Client: The target is a bacterial DnaA N-terminal domain-containing protein.

Target sequence: MSESITLNLPYDLADSEWAKVTAVYESMGDWVPGQAVACWFGPLDSSNFVAASVEPSGLLLEGNVDPLLFRGWVTKLCAKLTLALGREVYDAEV

Starting nanobody: EVQLVESGGGLVQPGGSLTLSCAASGFTSIPPYMAWYRQAPGKKRELVAGIHVTGRINYADSVKGRFTISRDNAKNSVYLQMNSLRAEDTAVYYCAASEWDPVASRPYFYWGQGTLVTVSS

Co-folded model of the target and the binder:
Amino acid sequence: MSESITLNLPYDLADSEWAKVTAVYESMGDWVPGQAVACWFGPLDSSNFVAASVEPSGLLLEGNVDPLLFRGWVTKLCAKLTLALGREVYDAEV
Amino acid sequence: EVQLVESGGGLVQPGGSLTLSCAASGFTSIPPYMAWYRQAPGKKRELVAGIHVTGRINYADSVKGRFTISRDNAKNSVYLQMNSLRAEDTAVYYCAASEWDPVASRPYFYWGQGTLVTVSS
Repeated sequence: MSESITLNLPYDLADSEWAKVTAVYESMGDWVPGQAVACWFGPLDSSNFVAASVEPSGLLLEGNVDPLLFRGWVTKLCAKLTLALGREVYDAEV
Repeated sequence: EVQLVESGGGLVQPGGSLTLSCAASGFTSIPPYMAWYRQAPGKKRELVAGIHVTGRINYADSVKGRFTISRDNAKNSVYLQMNSLRAEDTAVYYCAASEWDPVASRPYFYWGQGTLVTVSS
């Protein structure tokens, strides 16, 4: 049921880099503004959601969503972050 | 102002047990990720256990079956129950948490000051 992946994004990016990340987050579609967590499709505890949090191992994406939707959505996120940051963003465990 | 305050560290004999507590304050909501890390002398800080707001838990292989992480959202606290302690568990244990700031529209990651655990006979 729950899906997760960790991306190779450091948790200590500069403010200007976080601004680019946040712009990508808002561009993904189904962004849920004003929440206490970065999330898409619905707030936490909804029937479907994806949430992002930072940790020392990378950017954790967790979701209660269809596995194929999650995989496609993460692929799109990685591509957008790569372009926005000018650095390769991918699954940290590949 | 966000604060993470660890407590419960101390000196314990091998095979003993200890419970660490971390009280979180200053967060506007429940942090999506809380964790315990540790740093032994001369080593890098390493993950011990993490607990996500979704209920997902992960442990370092070296502590699986001996340590249990839990959180109490009503008290805004996270705990680490450490059983069957060994000398190699000696370290400073740090509480950690992540937060999304909806006003600044960015994430932050916070560390506590640490609590020392010494396992020695």

Consultant: All structures and binding outcomes here are computed predictions, not laboratory measurements.

Client: Numbering each chain sequentially, what do the binder changes Y33->H and W100->L do?

Consultant: Y33 in CDR1 rests on target E55, and W100 in CDR3 on target Y25, W31 and A36 through A38. Predicted affinity falls sharply. No reliable complex emerges, perhaps because leucine cannot cover tryptophan's broad hydrophobic patch.

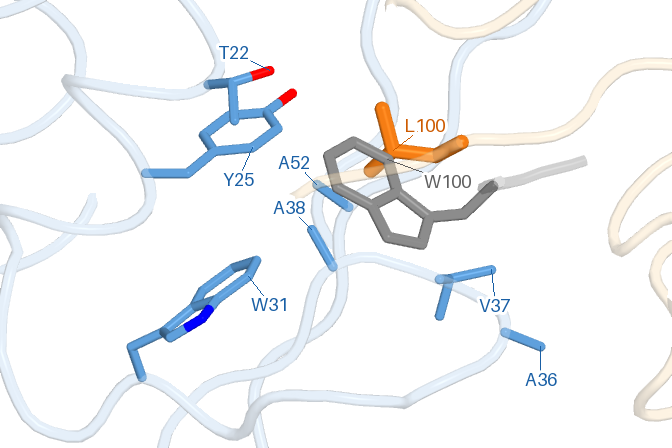
W100->L near target Y25, W31 and V37, with the old side chain gray, the new one orange and target residues blue. Dashes in these pictures mark polar contacts in a single prediction; the text counts only contacts that most of the models share.

Client: What about S29->M with T54->K?

Consultant: S29 in CDR1 grazes target A36, while T54 in CDR2 meets target F49. The pair is predicted to bind more weakly. Methionine settles against A36, but lysine trades F49 for target L44, possibly a poorer fit for a long, charged side chain.

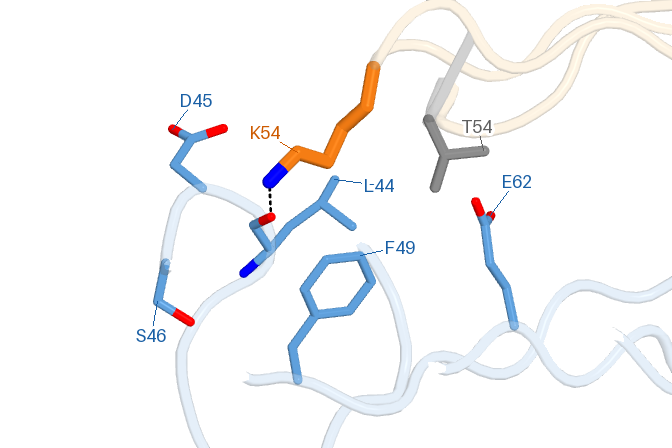
T54->K near target L44 and F49.

Client: And P102->H with F109->M, both in CDR3?

Consultant: P102 touches target G34, and F109 spans target Y11 and V54 through P56. Predicted affinity falls steeply, leaving no trustworthy arrangement. Proline's rigidity or phenylalanine's flat ring may be needed.

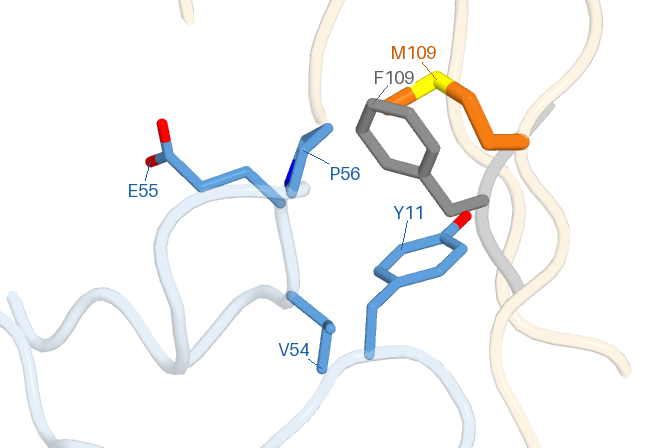
F109->M beside target Y11, V54 and P56.

Client: How do R56->K and W100->I fare?

Consultant: R56 in CDR2 skims target S4, L60 and E62, and W100 covers the patch around target W31. Modelled binding is far weaker, with no dependable placement. Both aliphatic replacements suggest tryptophan's breadth matters, though neither comes alone.

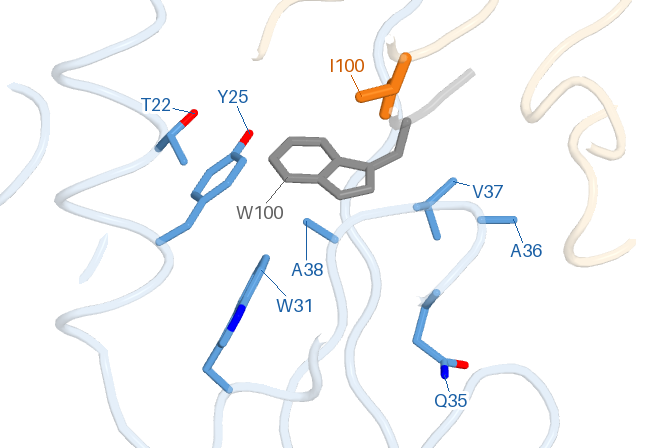
W100->I near target Y25, W31 and V37.

Client: What happens with Y33->F and V53->I?

Consultant: Y33 contacts target E55, and V53 in CDR2 contacts target L44. Predicted affinity rises, making this the template, the design that subsequent changes build on. Both residues keep their partners, so the contacts leave the gain unexplained.

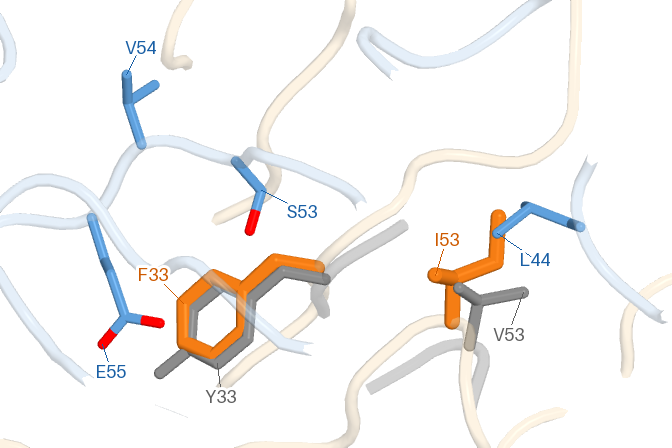
Y33->F and V53->I with target E55 and L44.

Client: Then H52->Y and S98->V?

Consultant: H52 in CDR2 touches target L60 and hydrogen-bonds to E62; S98 in CDR3 brushes target S53 and V54. Predicted affinity holds about level, so the template stays. Tyrosine hydrogen-bonds to target E55 instead and valine meets V54, but lost packing by binder W100 and F109 may offset this.

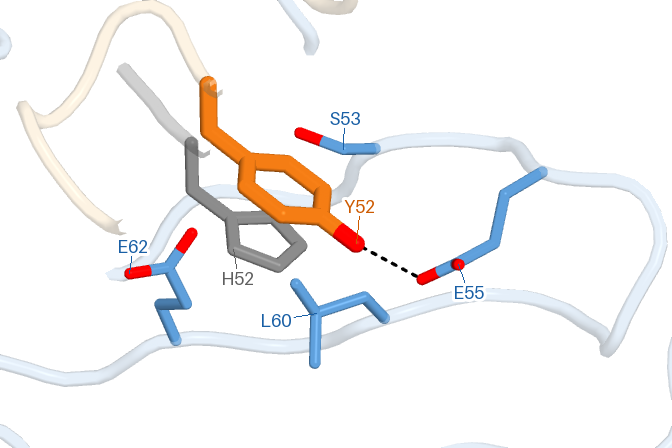
H52->Y among target E55, L60 and E62.

Client: What of I53->M with S98->M?

Consultant: I53 leans on target L44, and S98 sits loosely by target S53 and V54. This version is predicted to bind much more weakly. M53 leaves L44 for target A36, while M98 presses against S53 and V54, where it may be too bulky.

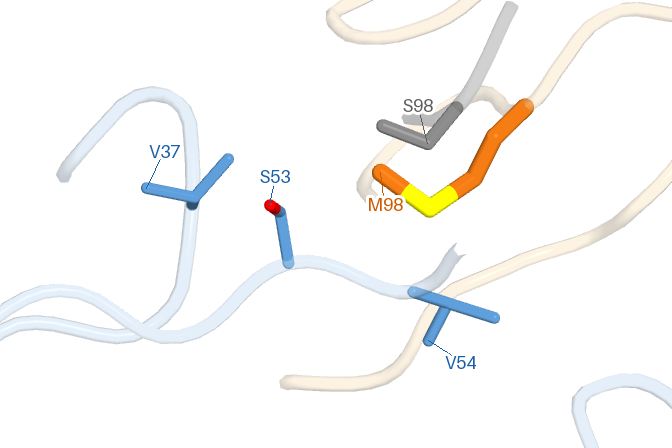
S98->M near target V37, S53 and V54.

Client: And R56->G with F109->M?

Consultant: In this template R56 forms a salt bridge with target E62, while F109 lies against target Y11 and V54 through P56. Predicted affinity falls a long way. Methionine keeps those partners, but the bridge disappears, as does the hydrogen bond from framework W111 to target Y11. Either loss could contribute.

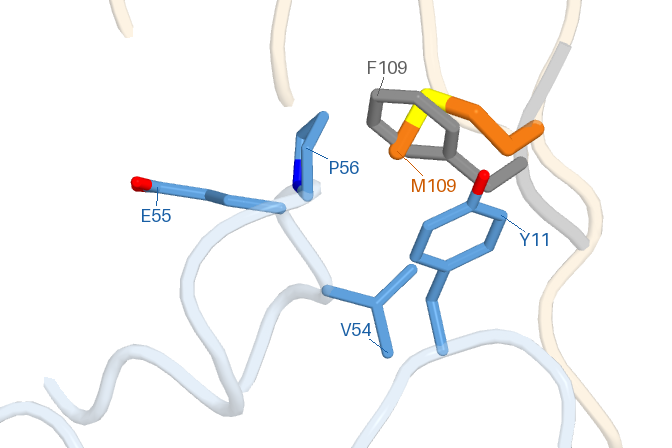
F109->M with target Y11, E55 and P56.

Client: How about F33->Y and S98->T?

Consultant: F33 rests on target E55, and S98 just reaches target S53 and V54. The result is weaker predicted binding. Tyrosine keeps E55 and threonine only grazes V54. The cost may be indirect, since binder W100 loses target W31 and binder F109 loses target V54.

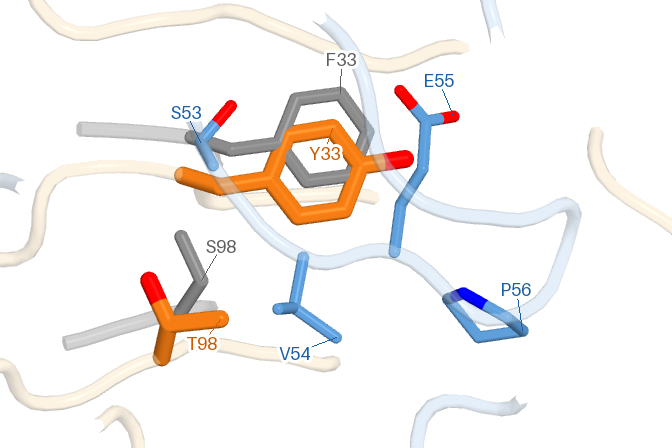
F33->Y and S98->T along target S53 through P56.

Client: What does R56->H do alone?

Consultant: R56 pairs with the negative charge of target E62. Predicted affinity falls. Histidine still touches E62 but makes no salt bridge, probably because it is shorter and mostly neutral.

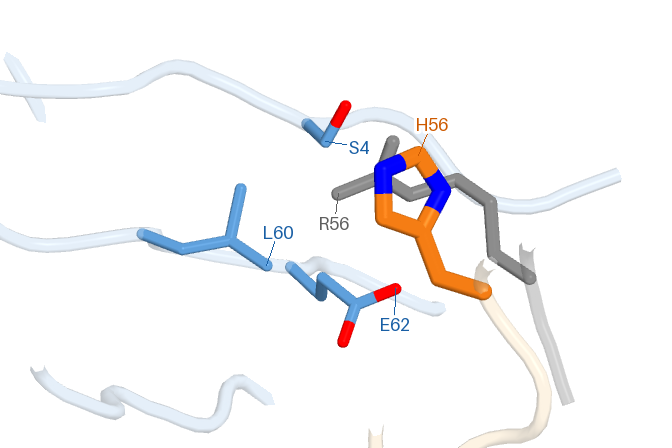
R56->H near target S4, L60 and E62.

Client: And R106->E?

Consultant: R106 in CDR3 forms a salt bridge with target D15 and lies against W18. Here predicted affinity falls heavily. Glutamate loses both interactions and puts a negative charge beside D15, making repulsion a likely cause.

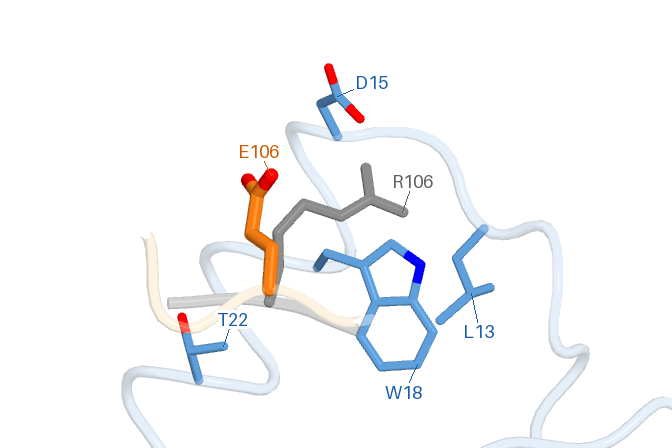
R106->E beside target D15 and W18.

Client: What about S98->M with R106->Y?

Consultant: S98 lightly contacts target S53 and V54, and R106 holds target D15 and W18. The design is predicted to bind far more weakly. Without a credible complex to inspect, crowding at 98 and lost charge at 106 are both plausible reasons.

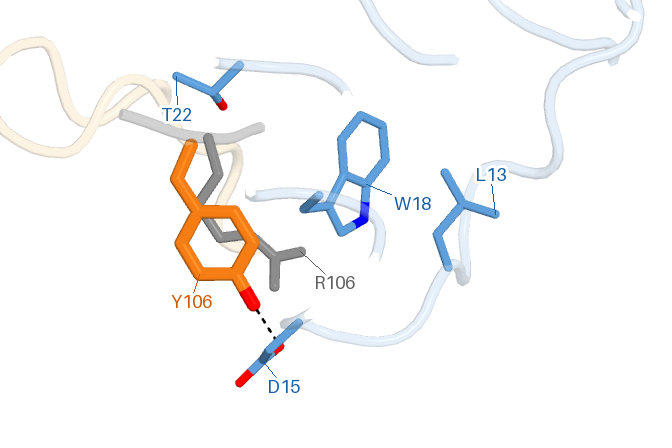
R106->Y beside target D15 and W18.

Client: How does the round with P32->V and S105->K go?

Consultant: P32 in CDR1 touches target V37, and S105 in CDR3 makes a backbone hydrogen bond to target T22. Predicted affinity rises, and both changes enter the template. Valine adds target S53; lysine keeps the backbone bond, lies along T22 and forms a salt bridge with target E26. Better packing, charge pairing or both could explain it.

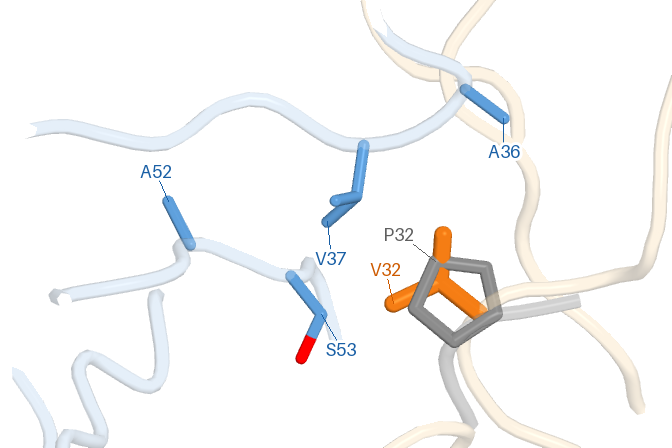
P32->V near target V37 and S53.

Client: Then K105->N with P107->Q?

Consultant: K105 engages target T22 and E26, while P107 in CDR3 nestles against target W18 and V54. Binding is predicted to weaken. Asparagine reduces the E26 bridge to a hydrogen bond, and glutamine loses W18, which may prefer proline's nonpolar ring.

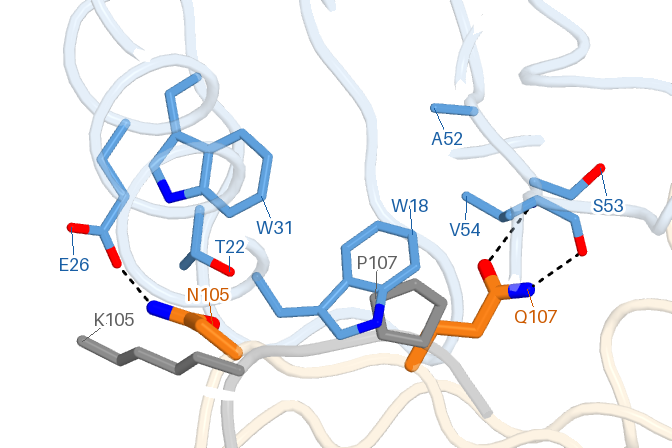
K105->N and P107->Q with target W18, T22, E26 and V54.

Client: What does I30->G do?

Consultant: I30 in CDR1 has no consistent target partner. The variant is predicted to bind more tightly and becomes the template. Glycine has no partner either, but binder S29 now rests on target A36, while binder V32 loses target S53. Added flexibility may let the loop settle better.

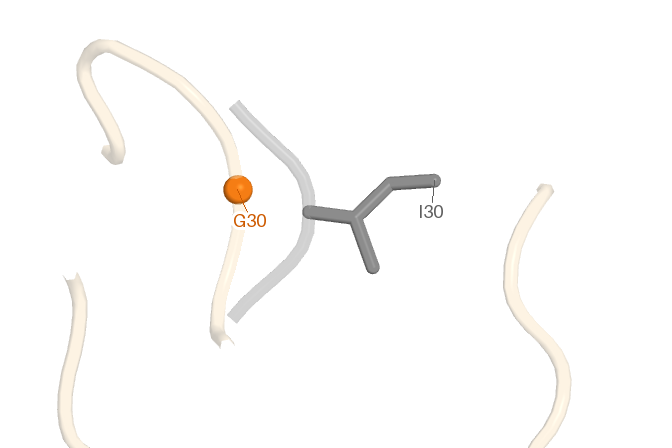
I30->G, with no target residue close enough to draw.

Client: And R106->Y with P107->W?

Consultant: R106 pairs with target D15, P107 touches target V54, and both contact W18. A large fall in predicted affinity follows. Tyrosine meets D15 and W18 without a salt bridge, and tryptophan leaves W18 to lie along target A52 through V54. Aromatic bulk seems a poor substitute for charge and compact fit.

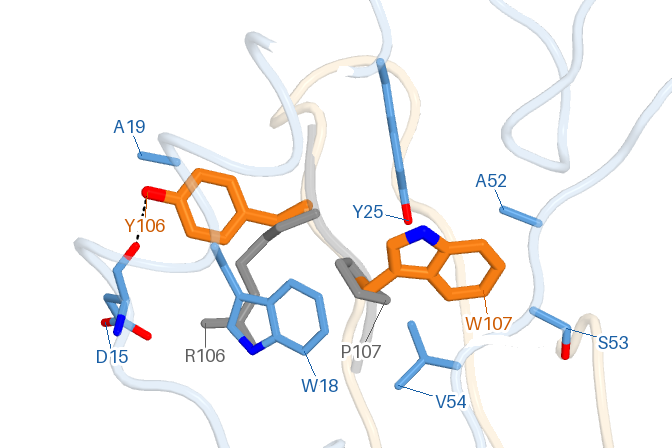
R106->Y and P107->W near target D15, W18 and A52 through V54.

Client: What about H52->R with K105->T?

Consultant: H52 now touches only target L60, and K105 engages target T22 and E26. Predicted affinity rises, so both changes are kept. Arginine retains L60 and adds a salt bridge to target E55, while threonine keeps just the backbone bond to T22. The new bridge may outweigh the lost one, though neither change is isolated.

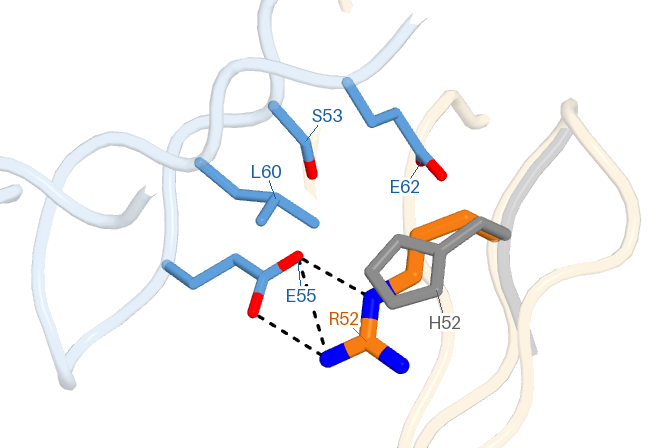
H52->R among target E55, L60 and E62.

Client: Which design comes out best overall?

Consultant: That one, predicted to bind far more tightly than the start, with a confidently modelled interface. It carries I30->G, P32->V, Y33->F, H52->R, V53->I and S105->T.

Final sequence: EVQLVESGGGLVQPGGSLTLSCAASGFTSGPVFMAWYRQAPGKKRELVAGIRITGRINYADSVKGRFTISRDNAKNSVYLQMNSLRAEDTAVYYCAASEWDPVATRPYFYWGQGTLVTVSS

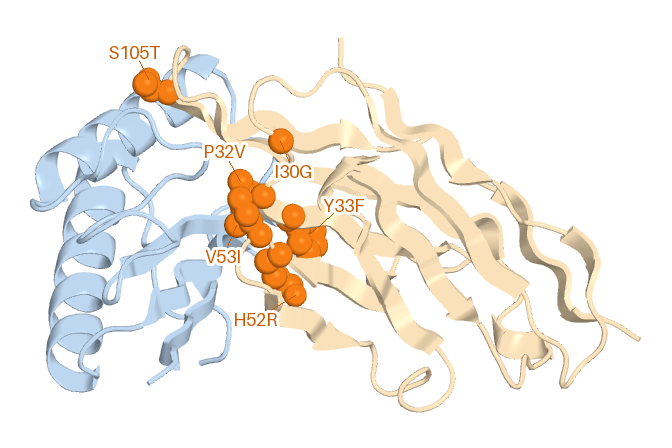
The final complex, with the target pale blue, the binder pale orange and side chains that differ from the start as orange spheres.

Client: So what does this target want from a binder?

Consultant: The predictions favor a CDR3 with broad aromatics and a compact proline: W100 on target Y25, W31 and A36 through A38, F109 on target Y11 and P56, and P107 on target W18 and V54. Framework Y37 and W111 also cover target P56. They favor arginines facing the target's acids too: binder R106 at D15, R56 at E62 and R52 at E55, with single changes supporting the first two.

Around that core, the favored binder has nonpolar V32, F33 and I53, glycine at 30 and a small serine at 98, which hydrogen-bonds to the backbone of target V54. Position 105 keeps its backbone bond with every side chain tried.

Above all, the predictions argue against negative charge at 106. They also disfavor aliphatic replacements at 100 or 109, tyrosine at 106, methionine at 98 and larger residues at 107, though that evidence comes from paired changes.